# Editing an antibody Fv against a bacterial ankyrin

The target was an ankyrin from Gammaproteobacteria.

Target sequence: MTDKNEQGIANFAALKTAIVNGEEKLIKELLSKQPMQELEKGYLLDLAKMNDNRDIIKLIEDIPEQK

Starting Fv, numbered sequentially along each chain: VH: QITLKESGPTLVKPTQTLTLTCTFSGFSVDEDFVGVSWIRQPPGKALEWLASIWFDGLTVNNPSLKSRLTVTKDTSKNQVVLTMTNMDPVDTATYYCARILYLGRDYTIMDVWGQGTLVTVSS VL: DIQMTQSPSSLSTSVGDRVTITCRASQGIDNRLAWYQQKPGKAPKLLIYAADKLESGVASRFSGSGSGTDFTFTISSLQPEDVATYFCQQNWNMRSTFGQGTKLEIK

This is the structural model for those sequences.
Amino acid sequence: MTDKNEQGIANFAALKTAIVNGEEKLIKELLSKQPMQELEKGYLLDLAKMNDNRDIIKLIEDIPEQK
Amino acid sequence: QITLKESGPTLVKPTQTLTLTCTFSGFSVDEDFVGVSWIRQPPGKALEWLASIWFDGLTVNNPSLKSRLTVTKDTSKNQVVLTMTNMDPVDTATYYCARILYLGRDYTIMDVWGQGTLVTVSS
Amino acid sequence: DIQMTQSPSSLSTSVGDRVTITCRASQGIDNRLAWYQQKPGKAPKLLIYAADKLESGVASRFSGSGSGTDFTFTISSLQPEDVATYFCQQNWNMRSTFGQGTKLEIK
């Protein structure tokens, strides 16, 4: 039961854009209660590290991972 | 069976724009968590990463060269193109493209490299 | 910007000797470090990733260790085909930097 939800896919793309732009409020609004695939979360986390914004990094670290 | 090959001019004049094409086979740059990087190596010197383009269209440029670099992809042709503006003799180097794989937080690897192409910048 | 400093710059030693090359990062990078081999006139080849994991098809005499800022690459018993330049590369984020390289020769 991997995350194949179109909502999850749309959130991943929108999260990437918000992370690149440093839009912390938008990131919070886009976060879903659904878990994220480990690889996707790692990718977003590494993307957030490029901007070195500790608050955004924390938000991404806290996303639950898909088993 | 995965291969990459760099093509483009071998001699450019200062101030000209360099365009290099990486043509590859055995994979698609649109495969999840796959990308292509450009790396250069001046003769006898260290490797310098230039830019990457990822499966989702994300591009990442070396910040010291950011305004000079553009990377695009054409998935139907299995090509990635580097454009580098305002070339200078110090940019003389062998230019490589390489496949990159994002395999998790513990590792990103450049697992297959092209043979490289020497670009000389001279009057 | 994460700087990678390799030591030594060059090394000349004998077949069968143990070779050690070090790499230091200017900040903590956990285990996000790779080692590459580059023979003269050839593209680099990945040997080790995640500081200590051997790439498929790479000989077991090659190994890596370390985490944080200090990393070590080892060839347990130098072979003639190991003459090359060796580079470390950090993978902390999506911007890569390489060490300046260590040229390995046989006496």

All structures and outcomes here were computed predictions of the interface, and none was checked by experiment.

## 1. VL N93->K

The edit VL N93->K ranked higher than the starting design. The asparagine had rested against target K49 and M50, whereas the lysine only grazed them. Elsewhere, VH F55 gained contact with target F12, and VH D106 came near the like-charged target D46. VH W54 lost target Y43, VL W92 lost target K49, and VL R32 gave up its salt bridge to target D46.

These mixed changes did not readily explain the gain. The variant became the working design.

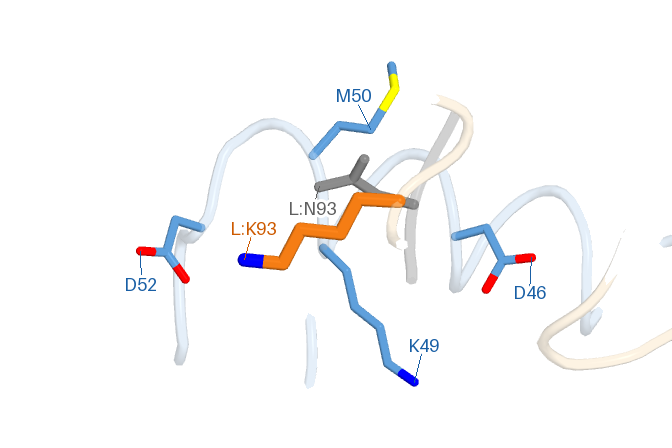
VL N93->K beside target D46, K49, M50 and D52, with the old side chain gray, the new one orange and target residues blue. Dashes in these pictures mark polar contacts in a single prediction; the description keeps to bonds found in a majority of the models.

## 2. VH L58->G, VH R105->S and VL K93->N

Combining VH L58->G, VH R105->S and VL K93->N gave a variant that ranked far lower than the working design. It could not be placed reliably on the target, so only the old contacts offered clues. Glycine removed the side chain that had met target L47, serine could not preserve the salt bridge to target E65, and the VL edit undid the previous gain. Any of these may have contributed, and none was kept.

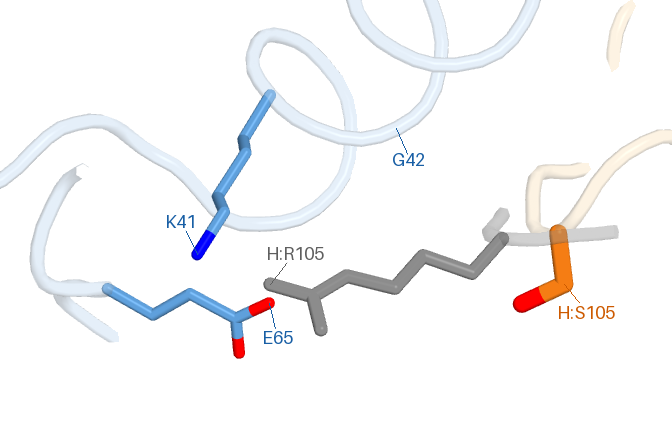
VH R105->S with target K41, G42 and E65.

## 3. VH Y107->Q

With VH Y107->Q, the ranking stayed about level. Neither tyrosine nor glutamine made a lasting contact with the target from this CDR-H3 position, which probably explained why exchanging an aromatic ring for an amide mattered so little. The working design kept its tyrosine.

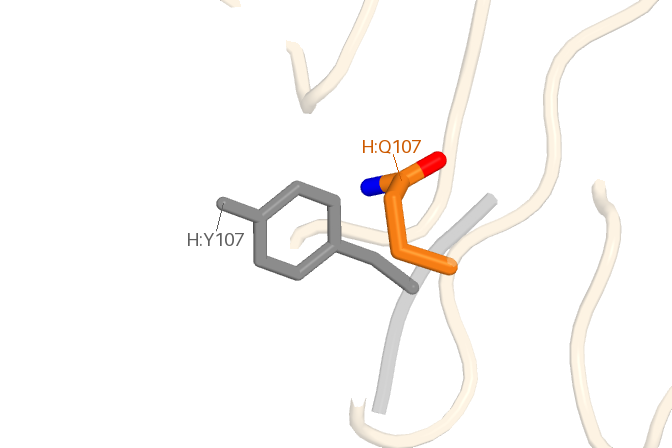
VH Y107->Q, with no target residue near enough to be drawn.

## 4. VH F55->I, VH Y102->S and VL K93->E

The variant carrying VH F55->I, VH Y102->S and VL K93->E was predicted to bind far more weakly, and was dropped. VH F55 had lain against target F12 and Y43. VH Y102 had covered target L39, G42, Y43 and D46, hydrogen bonding to D46 and to the backbone of G42 and Y43.

Removing both rings plausibly cost much buried surface. However, the new binding geometry was uncertain, and the charge reversal at VL 93 could not be judged separately.

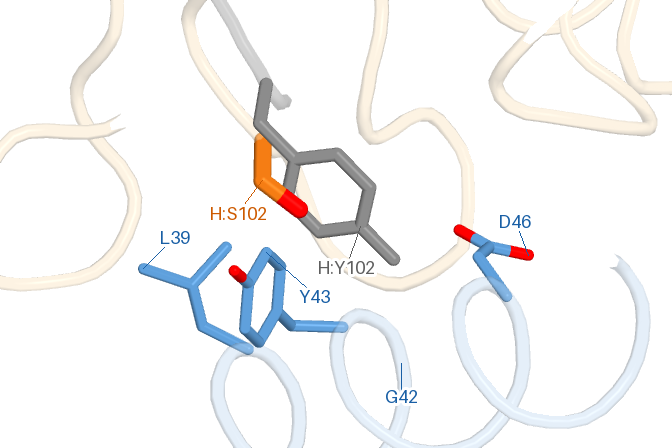
VH Y102->S with target L39, G42, Y43 and D46.

## 5. VH F33->Y, V60->A and G104->D

Together, VH F33->Y, V60->A and G104->D underperformed heavily in silico. No dependable complex emerged, and the edits were discarded. VH F33 had contacted target L39, E40 and Y43, VH V60 had met target M50, and VH G104 had skimmed target L39. An added hydroxyl or carboxylate may have been costly to bury near the leucine, while alanine offered the methionine less nonpolar surface.

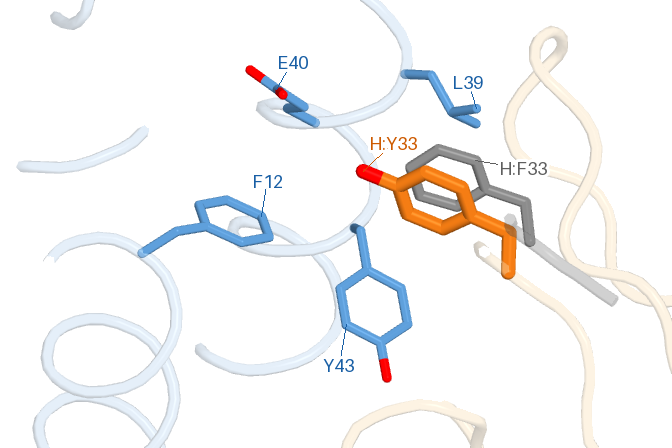
VH F33->Y with target F12, L39, E40 and Y43.

## 6. VH D106->S, VH I109->F and VL K93->N

The set VH D106->S, VH I109->F and VL K93->N ranked lower and was not adopted. VH D106 had formed a salt bridge with target K49 while sitting near the negative target D46. Serine traded both for a hydrogen bond to D46. VH 109 had no stable target contact before or after.

The restored VL N93 touched target K49, as did VL W92, and VL R95 gained packing and a backbone hydrogen bond with target M50. Added contacts thus did not guarantee a higher rank, and reversing the first edit may have been part of the cost.

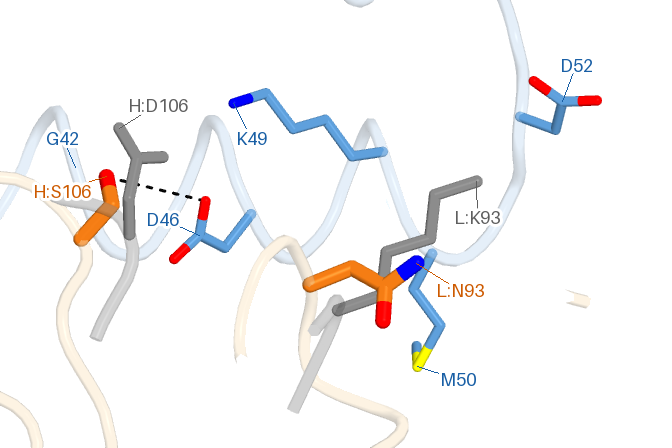
VL K93->N and VH D106->S with target G42, D46, K49, M50 and D52.

## 7. VH F55->V

On its own, VH F55->V was expected to hurt binding. Phenylalanine had engaged two target aromatics, F12 and Y43, and with valine the Fv had no well-defined placement. Valine is also hydrophobic, but it is short and branched, so the result suggested that this site needed the reach or flat face of a ring. VH F55 stayed.

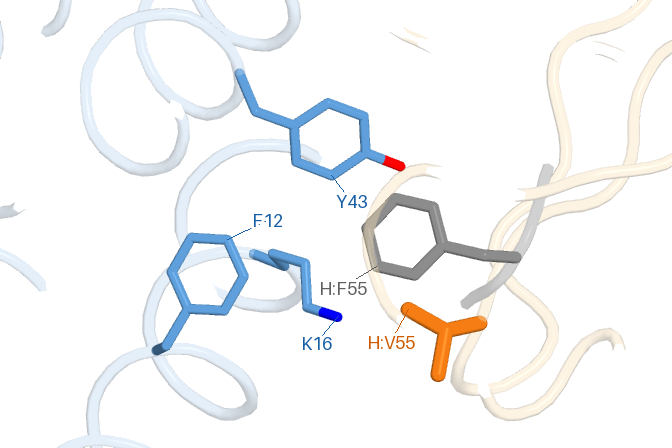
VH F55->V with target F12, K16 and Y43.

## 8. VH F33->V, VH G104->F and VL M94->I

Introducing VH F33->V, VH G104->F and VL M94->I sent the ranking far lower. The edits removed a ring from target L39, E40 and Y43, added bulk where glycine had brushed L39, and put a branched side chain where flexible methionine had fitted against target Y43, D46 and M50. Poorer shape matching was a reasonable guess, although there was no trustworthy model to confirm it. The working design was unchanged.

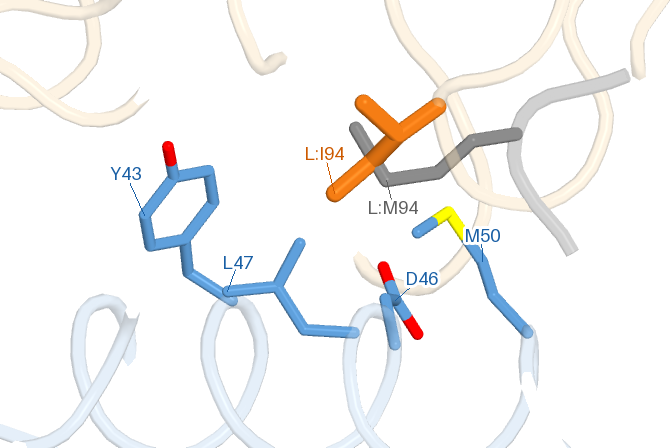
VL M94->I with target Y43, D46, L47 and M50.

## 9. VH Y102->N, VH D106->G and VL R32->T

The variant with VH Y102->N, VH D106->G and VL R32->T ranked about the same as the working design and did not replace it. Asparagine covered less of the target than tyrosine had, but retained contact with Y43 and a hydrogen bond to D46. Glycine at VH 106 lost the salt bridge to target K49, but replaced the repulsion with target D46 by a hydrogen bond from its backbone. VL 32 remained without a steady partner.

VH W54, VL W92 and VL M94 also picked up target Y43, K49 and L47, respectively. These gains may have offset the loss of the ring.

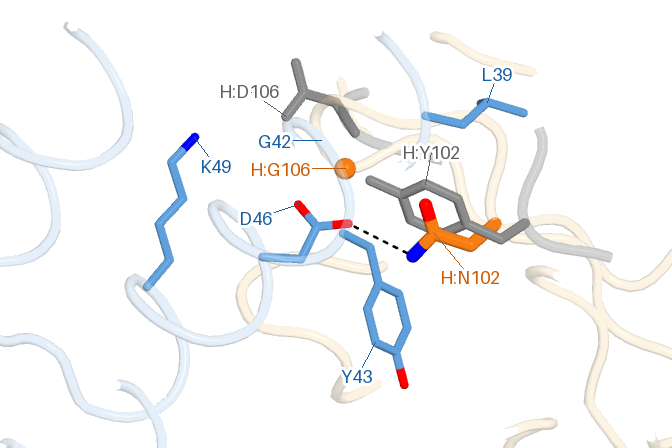
VH Y102->N and D106->G with target L39, G42, Y43, D46 and K49.

## 10. VH F33->M, G104->L and R105->K

VH F33->M, G104->L and R105->K jointly underperformed in silico and were set aside. Methionine preserved the contacts with target L39, E40 and Y43, leucine reached target E38 and L39, and VL R32 regained its salt bridge to target D46. Lysine, despite keeping the positive charge, lost arginine's salt bridge to target E65, along with its unfavorable closeness to target K41. The lost bridge or the missing ring at VH 33 may have outweighed the additions.

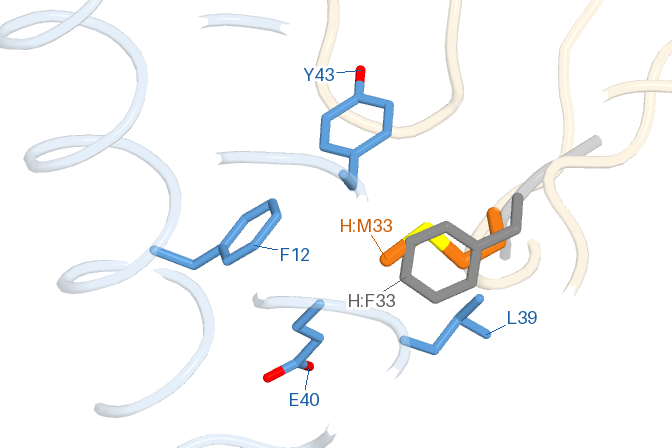
VH F33->M with target F12, L39, E40 and Y43.

## 11. VH F55->E, L58->Y and D106->I

After VH F55->E, L58->Y and D106->I, predicted binding was much weaker. The variant's position on the target was unresolved, and it was rejected. Glutamate put a charge where a ring had met target F12 and Y43, tyrosine enlarged the side chain facing target L47, and isoleucine could not pair with target K49. The loss fitted the sensitivity of VH 55 in variant 7, without singling out that edit.

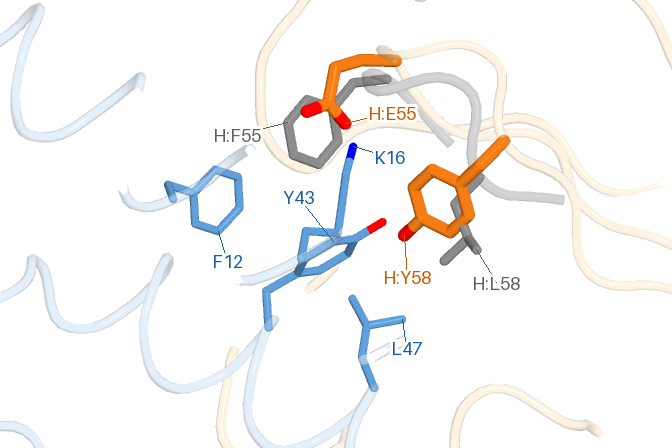
VH L58->Y and F55->E, overlaid on the working design's pose, with target F12, K16, Y43 and L47.

## 12. VH L103->R, VL R32->E and VL M94->F

Combining VH L103->R, VL R32->E and VL M94->F gave a variant predicted to bind more tightly. Phenylalanine kept methionine's contacts with target Y43, D46 and M50 and added L47. VH 103 only brushed target L39 in either form, and VL 32 held no persistent contact. Two like-charge encounters also disappeared: VH R105 with target K41, and VH D106 with target D46.

Fuller coverage of a largely hydrophobic helical patch was a plausible explanation, as was reduced repulsion, but no edit was tested alone. All three entered the working design.

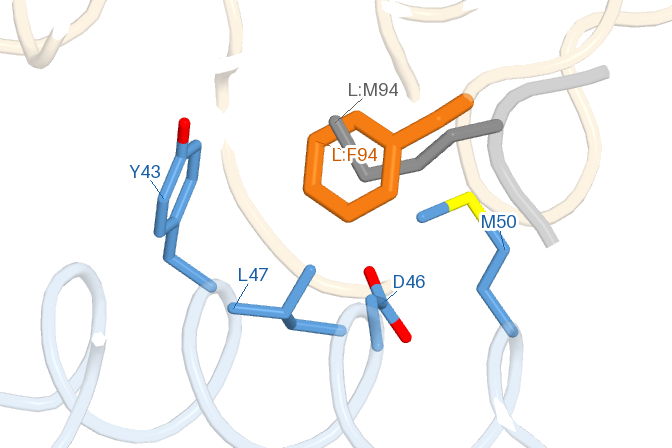
VL M94->F with target Y43, D46, L47 and M50.

## 13. VH Y107->Q, VL N31->S and VL E55->Q

Together, VH Y107->Q, VL N31->S and VL E55->Q outperformed the working design in silico and were carried forward. None of these positions consistently touched the target before or after, so the contacts did not explain the gain. VH Y107->Q had been neutral in variant 3, which hinted at a role for the VL edits or for the changed background.

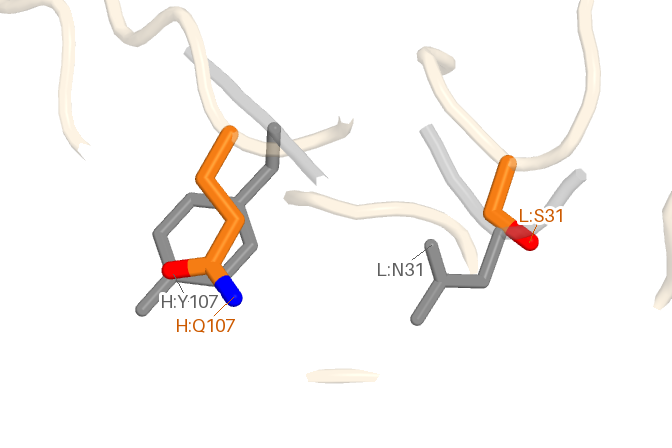
VH Y107->Q and VL N31->S, with no target residue near enough to be drawn.

## 14. VH D56->S, Y102->L and G104->N

The set VH D56->S, Y102->L and G104->N was expected to hurt binding greatly, and was not retained. VH D56 had nestled against target K16 and Y43, with hydrogen bonds to both, and serine may have been too short to reproduce that fit. Leucine at VH 102 lacked the polar group that let tyrosine or asparagine bond to target D46, while VH N104 added bulk near target L39. With no reliable placement, these remained inferences.

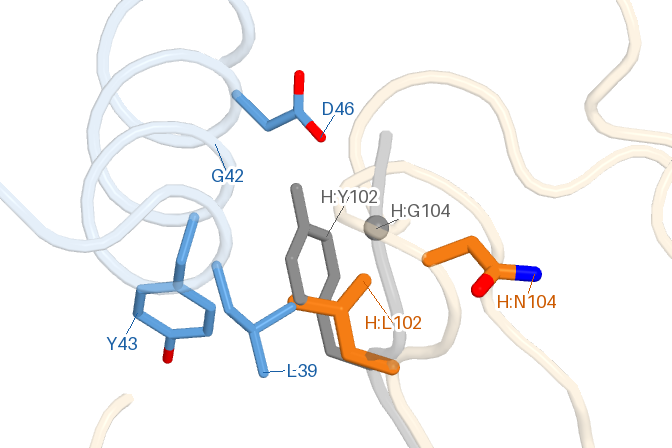
VH Y102->L and G104->N, overlaid on the working design's pose, with target L39, G42, Y43 and D46.

## 15. VH F55->L, Y102->R and R105->S

With VH F55->L, Y102->R and R105->S, the variant ranked far lower. Leucine removed the ring beside target F12 and Y43, arginine replaced the tyrosine fitted along the helix from target L39 to D46, and serine shortened a side chain that by then lay against target G42. Arginine might in principle have paired with target D46, but no convincing complex was predicted. The working design stood.

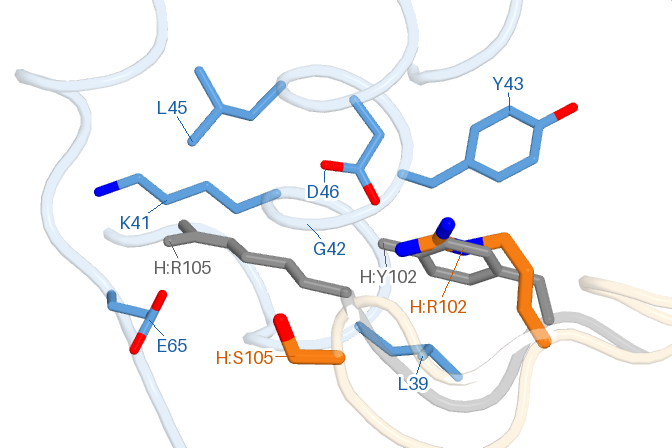
VH Y102->R and R105->S, overlaid on the working design's pose, with target residues including G42, Y43, D46 and E65.

## The final design and what the target favored

Variant 13 was the best overall and ranked far higher than the start, with a moderately confident predicted interface. It carried VH L103->R and Y107->Q, plus VL N31->S, R32->E, E55->Q, N93->K and M94->F.

Final sequence: VH: QITLKESGPTLVKPTQTLTLTCTFSGFSVDEDFVGVSWIRQPPGKALEWLASIWFDGLTVNNPSLKSRLTVTKDTSKNQVVLTMTNMDPVDTATYYCARILYRGRDQTIMDVWGQGTLVTVSS VL: DIQMTQSPSSLSTSVGDRVTITCRASQGIDSELAWYQQKPGKAPKLLIYAADKLQSGVASRFSGSGSGTDFTFTISSLQPEDVATYFCQQNWKFRSTFGQGTKLEIK

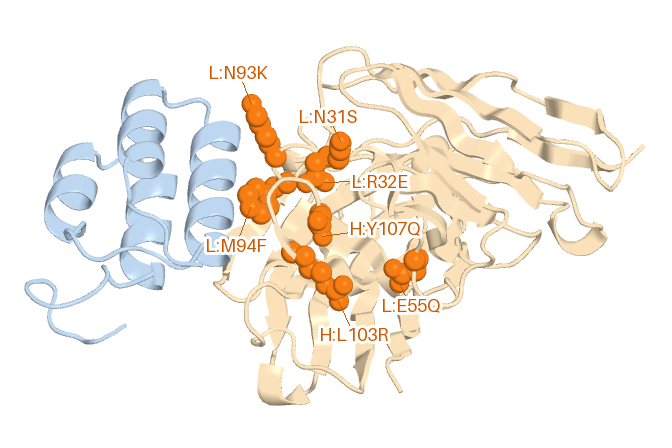
The whole final complex, with the target pale blue, the binder pale orange and side chains that differ from the start as orange spheres.

The predictions favored aromatic side chains around target Y43: VH F33 toward target F12, L39 and E40, VH F55 toward target F12, and VL F94 toward target L47 and M50. Of these, only VH 55 was tested alone. Nonpolar VH L58 and V60 added coverage of target L47 and M50.

The favored polar contacts came from VH D56, at target K16 and Y43, and from a neutral hydrogen-bonding side chain at VH 102, facing target D46. Tyrosine served there, and asparagine was tolerated in one combination. Lysine was preferred to asparagine at VL 93, for unclear reasons.

The predictions argued against removing the ring at VH 55. More tentatively, because the edits came in groups, they disfavored replacing VH F33, D56, L58, V60 or R105, enlarging VH G104, and putting serine, leucine or arginine at VH 102.